Q: The target is a DUF600 family protein from an unclassified Agarivorans, with this sequence: MDQNSVELLQKIFEIIDSDLSSKGFDYLRFEYSCLRWDGLGMKECSLTFHDDEGLHEDCSIEDHKIHFLFDDLHREMKDRGEDWKSCFIIFEQGKVKTRFGYEENPPPW

The starting design is a 72-residue minibinder: GRVEVEFNGELAPVEVEDPDLDVEVHNEFPTSVFVTLKKGNRRRTYQIPKAVVSSADDLAEIVRALIRRFLQ

This is the structural model for those sequences.
Amino acid sequence: MDQNSVELLQKIFEIIDSDLSSKGFDYLRFEYSCLRWDGLGMKECSLTFHDDEGLHEDCSIEDHKIHFLFDDLHREMKDRGEDWKSCFIIFEQGKVKTRFGYEENPPPW
Amino acid sequence: GRVEVEFNGELAPVEVEDPDLDVEVHNEFPTSVFVTLKKGNRRRTYQIPKAVVSSADDLAEIVRALIRRFLQ
């Protein structure tokens, strides 16, 4: 993966980490997903995370900044032939992993 | 409850039959509308390009479709 894409993913991670930490969550694991519907021009993003108290899916974070960074990430990767339709950023055991899916997502309706 | 969505100065209602569902619509961004759906500990945020929205009524229908997906 090229350096620009790595930097964009790092920025996305930093926003998620900063928002969770600012709300007092000492998380052990999170997963942030981005699903694209290119025919509709739409995106869906969501966050789930675990701490000592269990699973959480409700955290008010600055999703609009993350959405625009995903637009930049997609443009950068598509220019290099990687037209992903889904992206998952997974933090676990102190490490960040990223997974991309290339199959079309079913529409929301 | 009831949420009013705004697009280009027009308003359209969206009936929210689930009392525990929170719907937020943010249209202050130049190219996109953001819709956040929250119920209990679930949260999803959708980016909708303004170019695909023709009216407040159209946006209301998109929001209804997103609610149906979210509640499934």

Where do they meet?

A: A binder strand pairs with the target's strand around K43 and C45. Beside it lies a target helix bearing D63, H64, H67, F68 and D71, while the binder's helix approaches the target's P108 and W109. The structures and binding effects here are presumably sensible estimates from a prediction model, and none is a measurement.

Q: Binder F34 rests against target H64, H67 and F68. What does F to Y at position 34 do?

A: The variant is expected to be a weaker binder. Tyrosine keeps both histidines but loses F68, perhaps because its hydroxyl fits poorly among these rings.

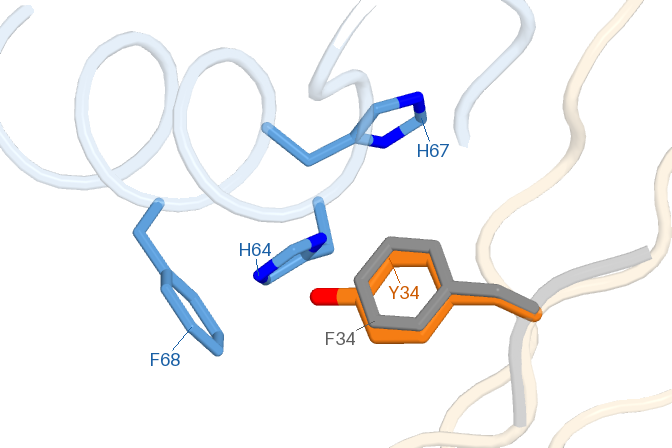
F to Y at position 34 near target H64, H67 and F68, with the old side chain gray, the new one orange and target residues blue. Only one of the repeated predictions is pictured each time, with dashes for its possible hydrogen bonds; the description keeps to bonds found in a majority of the models.

Q: What about N to Q at position 41 with I to M at position 62? The asparagine grazes target L55, E57 and D58, and the isoleucine grazes target M42.

A: Predicted affinity decreases. Glutamine remains peripheral and methionine reaches target W109, while binder Y46 loses target W37. Neither substitution can be blamed individually.

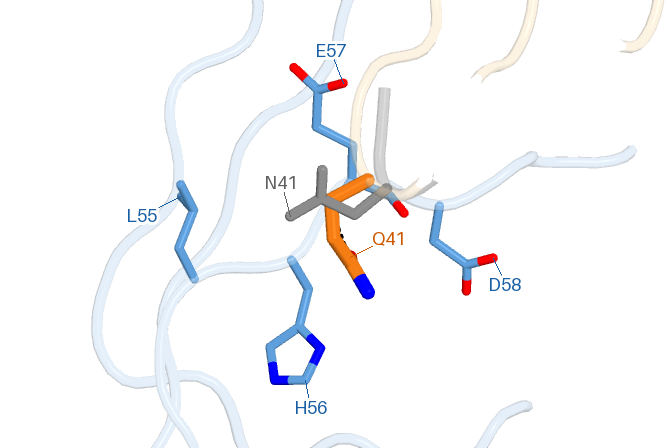
N to Q at position 41, with target L55, H56, E57 and D58.

Q: And F to E at position 34, replacing the ring beside target H64, H67 and F68?

A: Predicted affinity decreases sharply, and the binder cannot be placed reliably. A charged carboxylate is probably a poor replacement for a broad nonpolar surface.

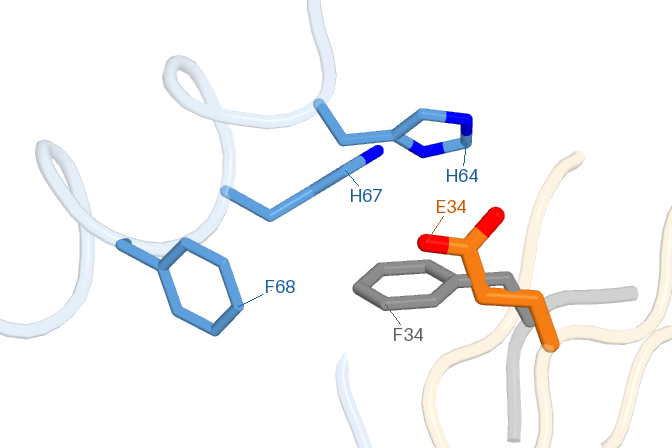
F to E at position 34, with target H64, H67 and F68.

Q: Binder R43 hydrogen bonds to the target's C59 backbone and forms a salt bridge with D63. Binder Y46 touches target W37 and hydrogen bonds to E44. What of R to F at position 43 with Y to K at position 46?

A: This is expected to be a much weaker binder, with no dependable bound arrangement. Either substitution, or both, could be responsible.

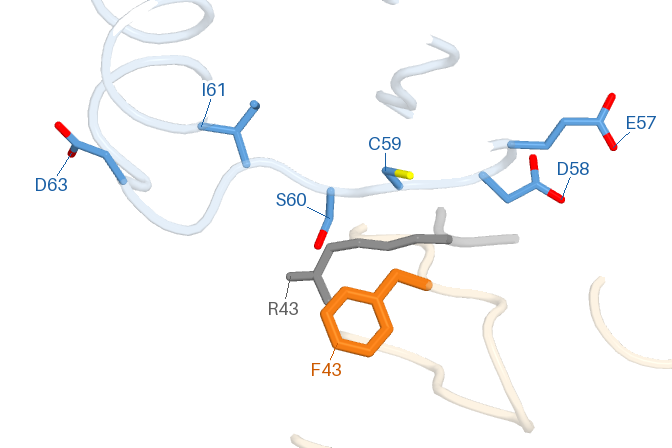
R to F at position 43, with target E57 through I61 and D63.

Q: Binder F29 touches target H64 and F68. Binder Q47 pairs backbones with target K43, hydrogen bonds to K43 and D71, and touches H67. How about F to N at position 29 with Q to E at position 47?

A: Predicted affinity is essentially unchanged, so the working design stays. Asparagine retains only F68, and binder R43 switches from target D63 to D58. Glutamate keeps the backbone pairing and forms a salt bridge with target K43, possibly offset by repulsion from D71.

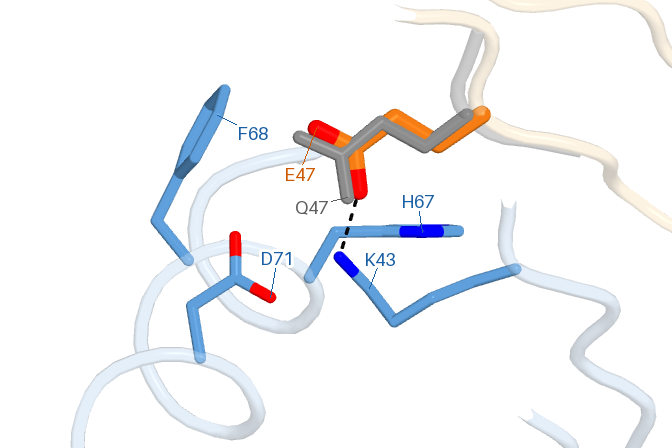
Q to E at position 47, with target K43, H67, F68 and D71.

Q: Binder T45 pairs backbones with target C45, hydrogen bonds to D63 and touches H67. What happens with T to R at position 45?

A: The substitution is expected to reduce affinity. Arginine keeps the pairing and reaches the target's I61 backbone, but both it and binder R43 lose their bonds to D63. A long side chain may crowd this spot.

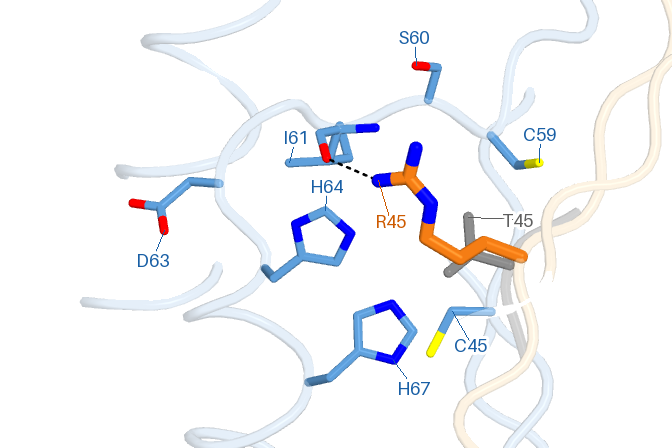
T to R at position 45, with target C45, D63, H64 and H67 among the surrounding residues.

Q: Consider F to M at position 29, beside target H64 and F68, with P to G at position 49, where proline lies against target G41 and M42.

A: Predicted affinity decreases. Methionine keeps only F68, glycine trades proline's packing for a backbone hydrogen bond with target G41, and binder R43 and T45 lose target D63. Added flexibility may loosen the strand, though the substitutions are not separated.

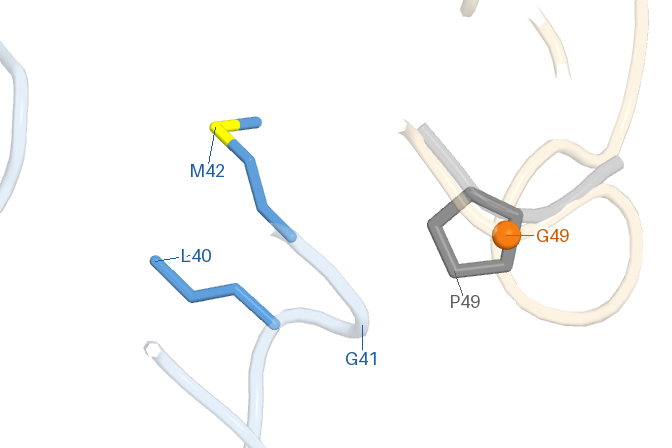
P to G at position 49, with target L40, G41 and M42.

Q: What does R to F at position 43 do alone, replacing the partner of target C59 and D63?

A: It is expected to reduce affinity greatly, leaving no trustworthy pose. This substitution therefore suffices for a large loss, presumably because phenylalanine offers neither positive charge nor side-chain hydrogen bonds.

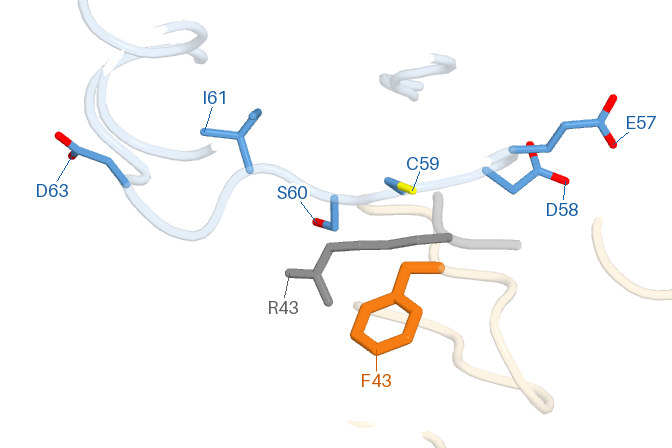
R to F at position 43, with target E57 through I61 and D63.

Q: And Y to R at position 46, where tyrosine meets target W37 and E44?

A: Again a far weaker binder is expected, and its placement is uncertain. Although arginine could in principle pair with target E44, the position seems to need tyrosine's shape or hydroxyl more than a charge.

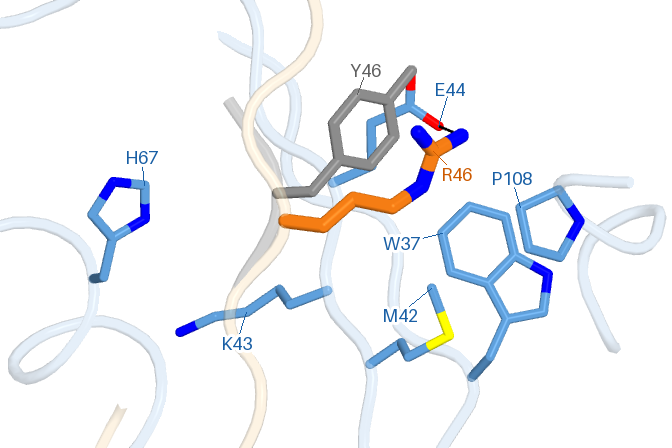
Y to R at position 46, with target residues including W37, M42 and E44.

Q: Binder H26 has no consistent target contact, and binder R44 lies against target E44 and S46. What about H to D at position 26 with R to K at position 44?

A: Predicted affinity increases, and this becomes the working design. Lysine forms a salt bridge with target E44 and still touches S46, while aspartate finds no regular partner. Binder Y46 and L66 lose some packing. The salt bridge is a plausible cause, but neither substitution is tested alone.

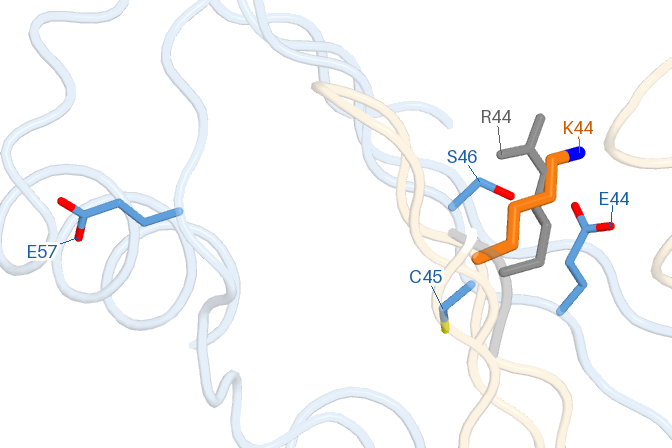
R to K at position 44, with target E44, C45, S46 and E57.

Q: Binder T45 now hydrogen bonds to target D63 and, through backbone, to C45 and H67. What does T to K at position 45 do?

A: Predicted affinity decreases steeply. Lysine keeps the C45 pairing but loses the hydrogen bonds to D63 and H67. Like arginine, it is probably too long to exploit the nearby acid.

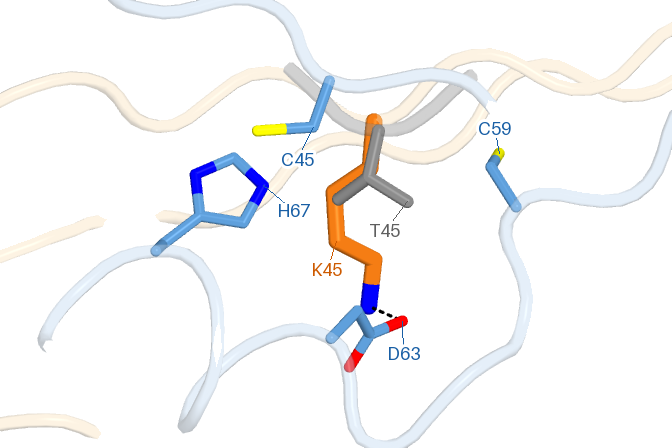
T to K at position 45, with target C45, C59, D63 and H67.

Q: Binder R43 here pairs backbones with target L47, touches C59 and forms a salt bridge with D63. How does R to Y at position 43 fare?

A: It is expected to be a much weaker binder. Tyrosine loses those interactions and leans against target S60. Its hydroxyl apparently cannot stand in for arginine's charged tip.

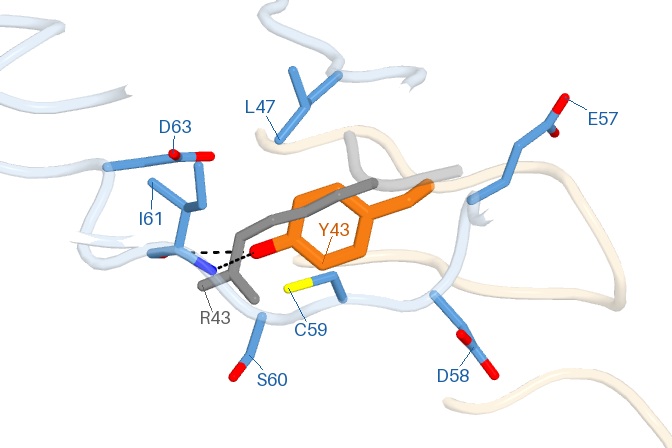
R to Y at position 43, with target residues including L47, C59, S60 and D63.

Q: What about T to S at position 45, where threonine meets target C45, D63 and H67?

A: This is expected to enhance affinity greatly, and it joins the working design. Serine keeps the backbone bonds, and its side-chain hydrogen bond goes to H67 instead of D63. Binder R43 also gains a bond to the target's I61 backbone. Removing the methyl group may let the strand settle more comfortably.

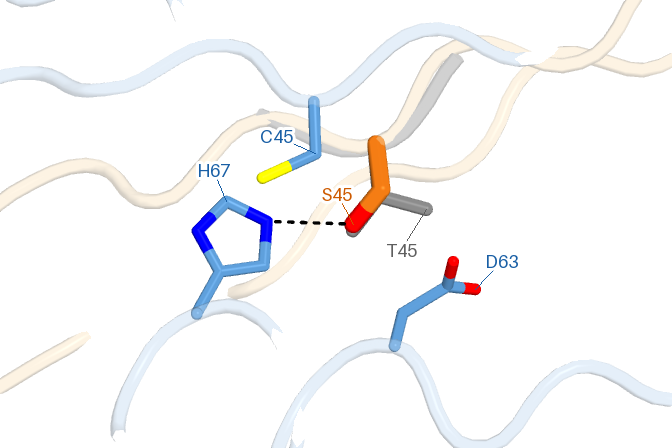
T to S at position 45, with target C45, D63 and H67.

Q: Binder N41 now hydrogen bonds to the target's F49 backbone and touches H56. What does N to Q at position 41 do by itself?

A: Predicted affinity decreases. Glutamine bonds to target H56 and the L55 backbone but leaves F49, and binder R43 loses target I61. The extra methylene probably spoils the fit to the target strand.

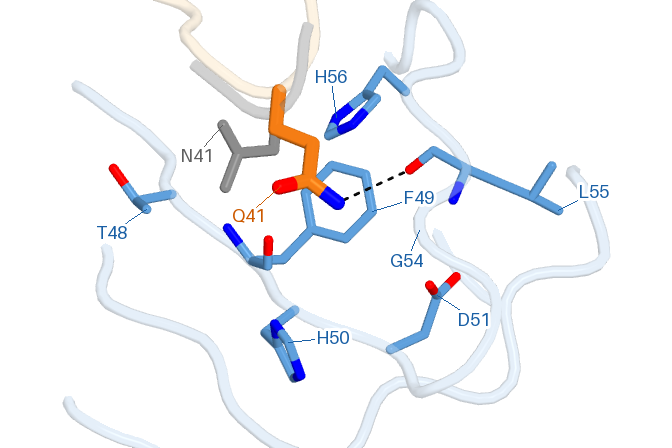
N to Q at position 41, with target residues including F49, L55 and H56.

Q: Suppose N to Q at position 41, beside target F49 and H56, comes with A to G at position 65, where alanine grazes target W109?

A: A weaker binder is expected. Glutamine again leaves F49 for L55, and glycine stays marginal to W109. Glycine can destabilize a helix, but glutamine alone could explain the loss.

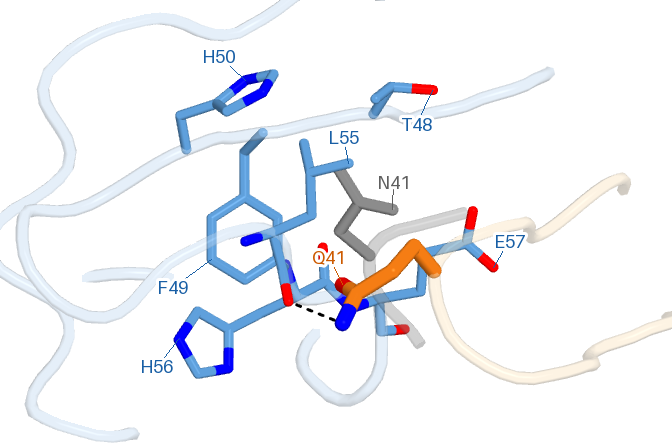
N to Q at position 41, with target residues including F49, L55 and E57.

Q: And F to L at position 29, against target H64 and F68?

A: Predicted affinity holds about steady, and the substitution is not kept. Leucine only brushes those residues, suggesting that this loop's ring is dispensable.

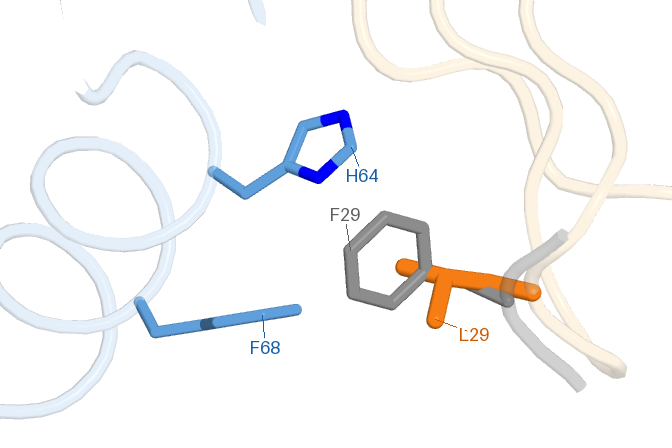
F to L at position 29, with target H64 and F68.

Q: Binder K44 bonds to target E44 and S46, and binder Q47 meets target K43 and H67. What of K to Y at position 44 with Q to W at position 47?

A: The pair is expected to reduce affinity. Tyrosine touches the same residues without lysine's salt bridge or hydrogen bond. Tryptophan reaches target F68, which binder F29 and F34 both lose. Lost polar bonds or crowding could each contribute.

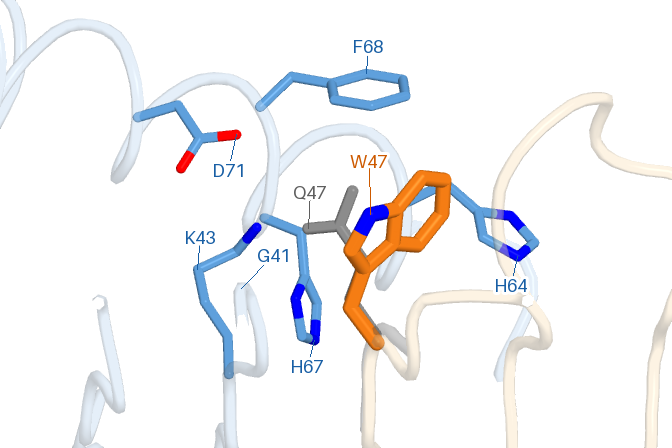
Q to W at position 47, with target residues including K43, H67 and F68.

Q: What about R to E at position 43, where arginine bonds to target D63 and the L47, C59 and I61 backbones?

A: Predicted affinity decreases. Glutamate keeps the L47 pairing but turns to target K23, near the like-charged D19, and binder S45 loses contacts with the target helix. Repulsion from D63 is a likely cause, and the new K23 salt bridge may soften the loss.

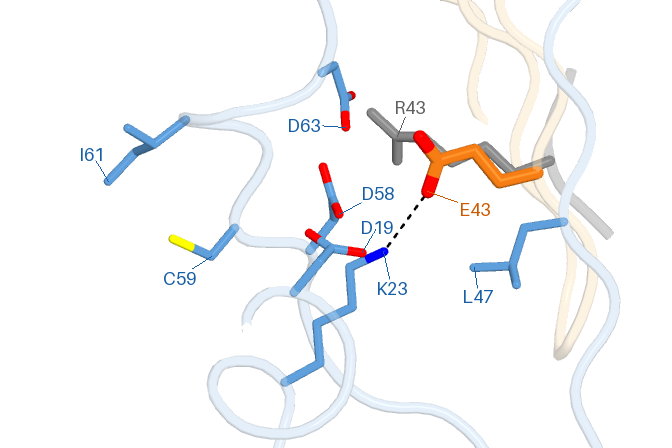
R to E at position 43, with target residues including D19, K23, L47 and D63.

Q: And F to E at position 29, beside target H64 and F68, with Q to S at position 47, beside target K43 and H67?

A: Predicted affinity is about the same, and neither is carried forward. Glutamate still touches F68, and serine preserves glutamine's contacts. Both positions appear tolerant.

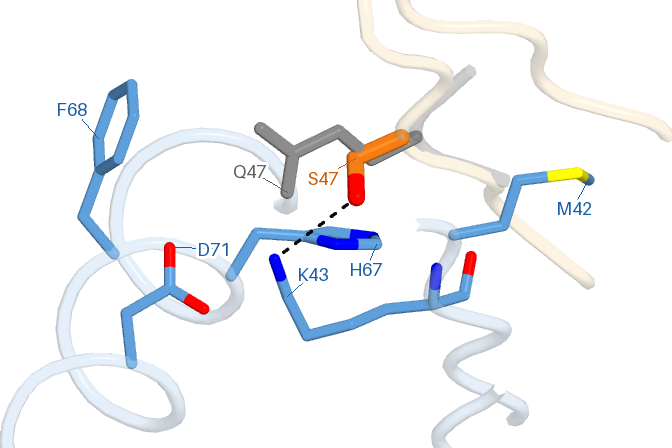
Q to S at position 47, with target residues including K43, H67 and D71.

Q: Which design is best overall?

A: The one combining H to D at position 26, R to K at position 44 and T to S at position 45. It is expected to be a much stronger binder than the start, with a confidently modelled interface. Its sequence is: GRVEVEFNGELAPVEVEDPDLDVEVDNEFPTSVFVTLKKGNRRKSYQIPKAVVSSADDLAEIVRALIRRFLQ

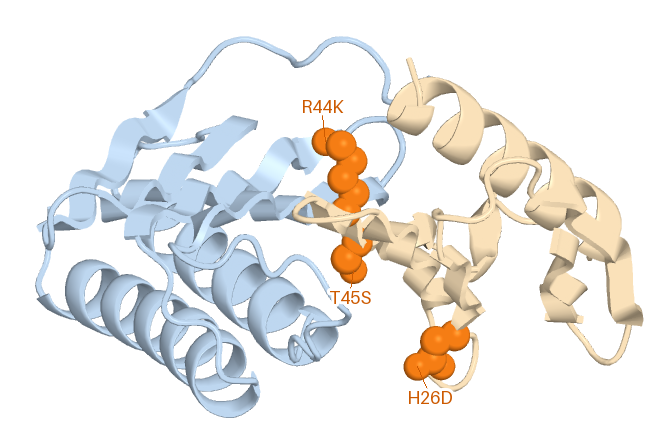
The final complex, with the target pale blue, the binder pale orange and side chains that differ from the start as orange spheres.

Q: What does this target want from a binder?

A: The predictions favor a strand paired with target K43, C45, L47 and F49. On the binder, they favor asparagine at 41 for the target backbone, arginine at 43 for D63 and its neighboring loop, and a small serine at 45 beside H67. Tyrosine at 46 and probably lysine at 44 suit target E44, while phenylalanine at 34 suits H64, H67 and F68. Binder positions 29 and 47 appear more flexible, and proline at 49 may be worth keeping.

The predictions disfavor glutamine at binder position 41, aromatic or acidic residues at 43, long basic side chains at 45, arginine at 46, and tyrosine or glutamate at 34.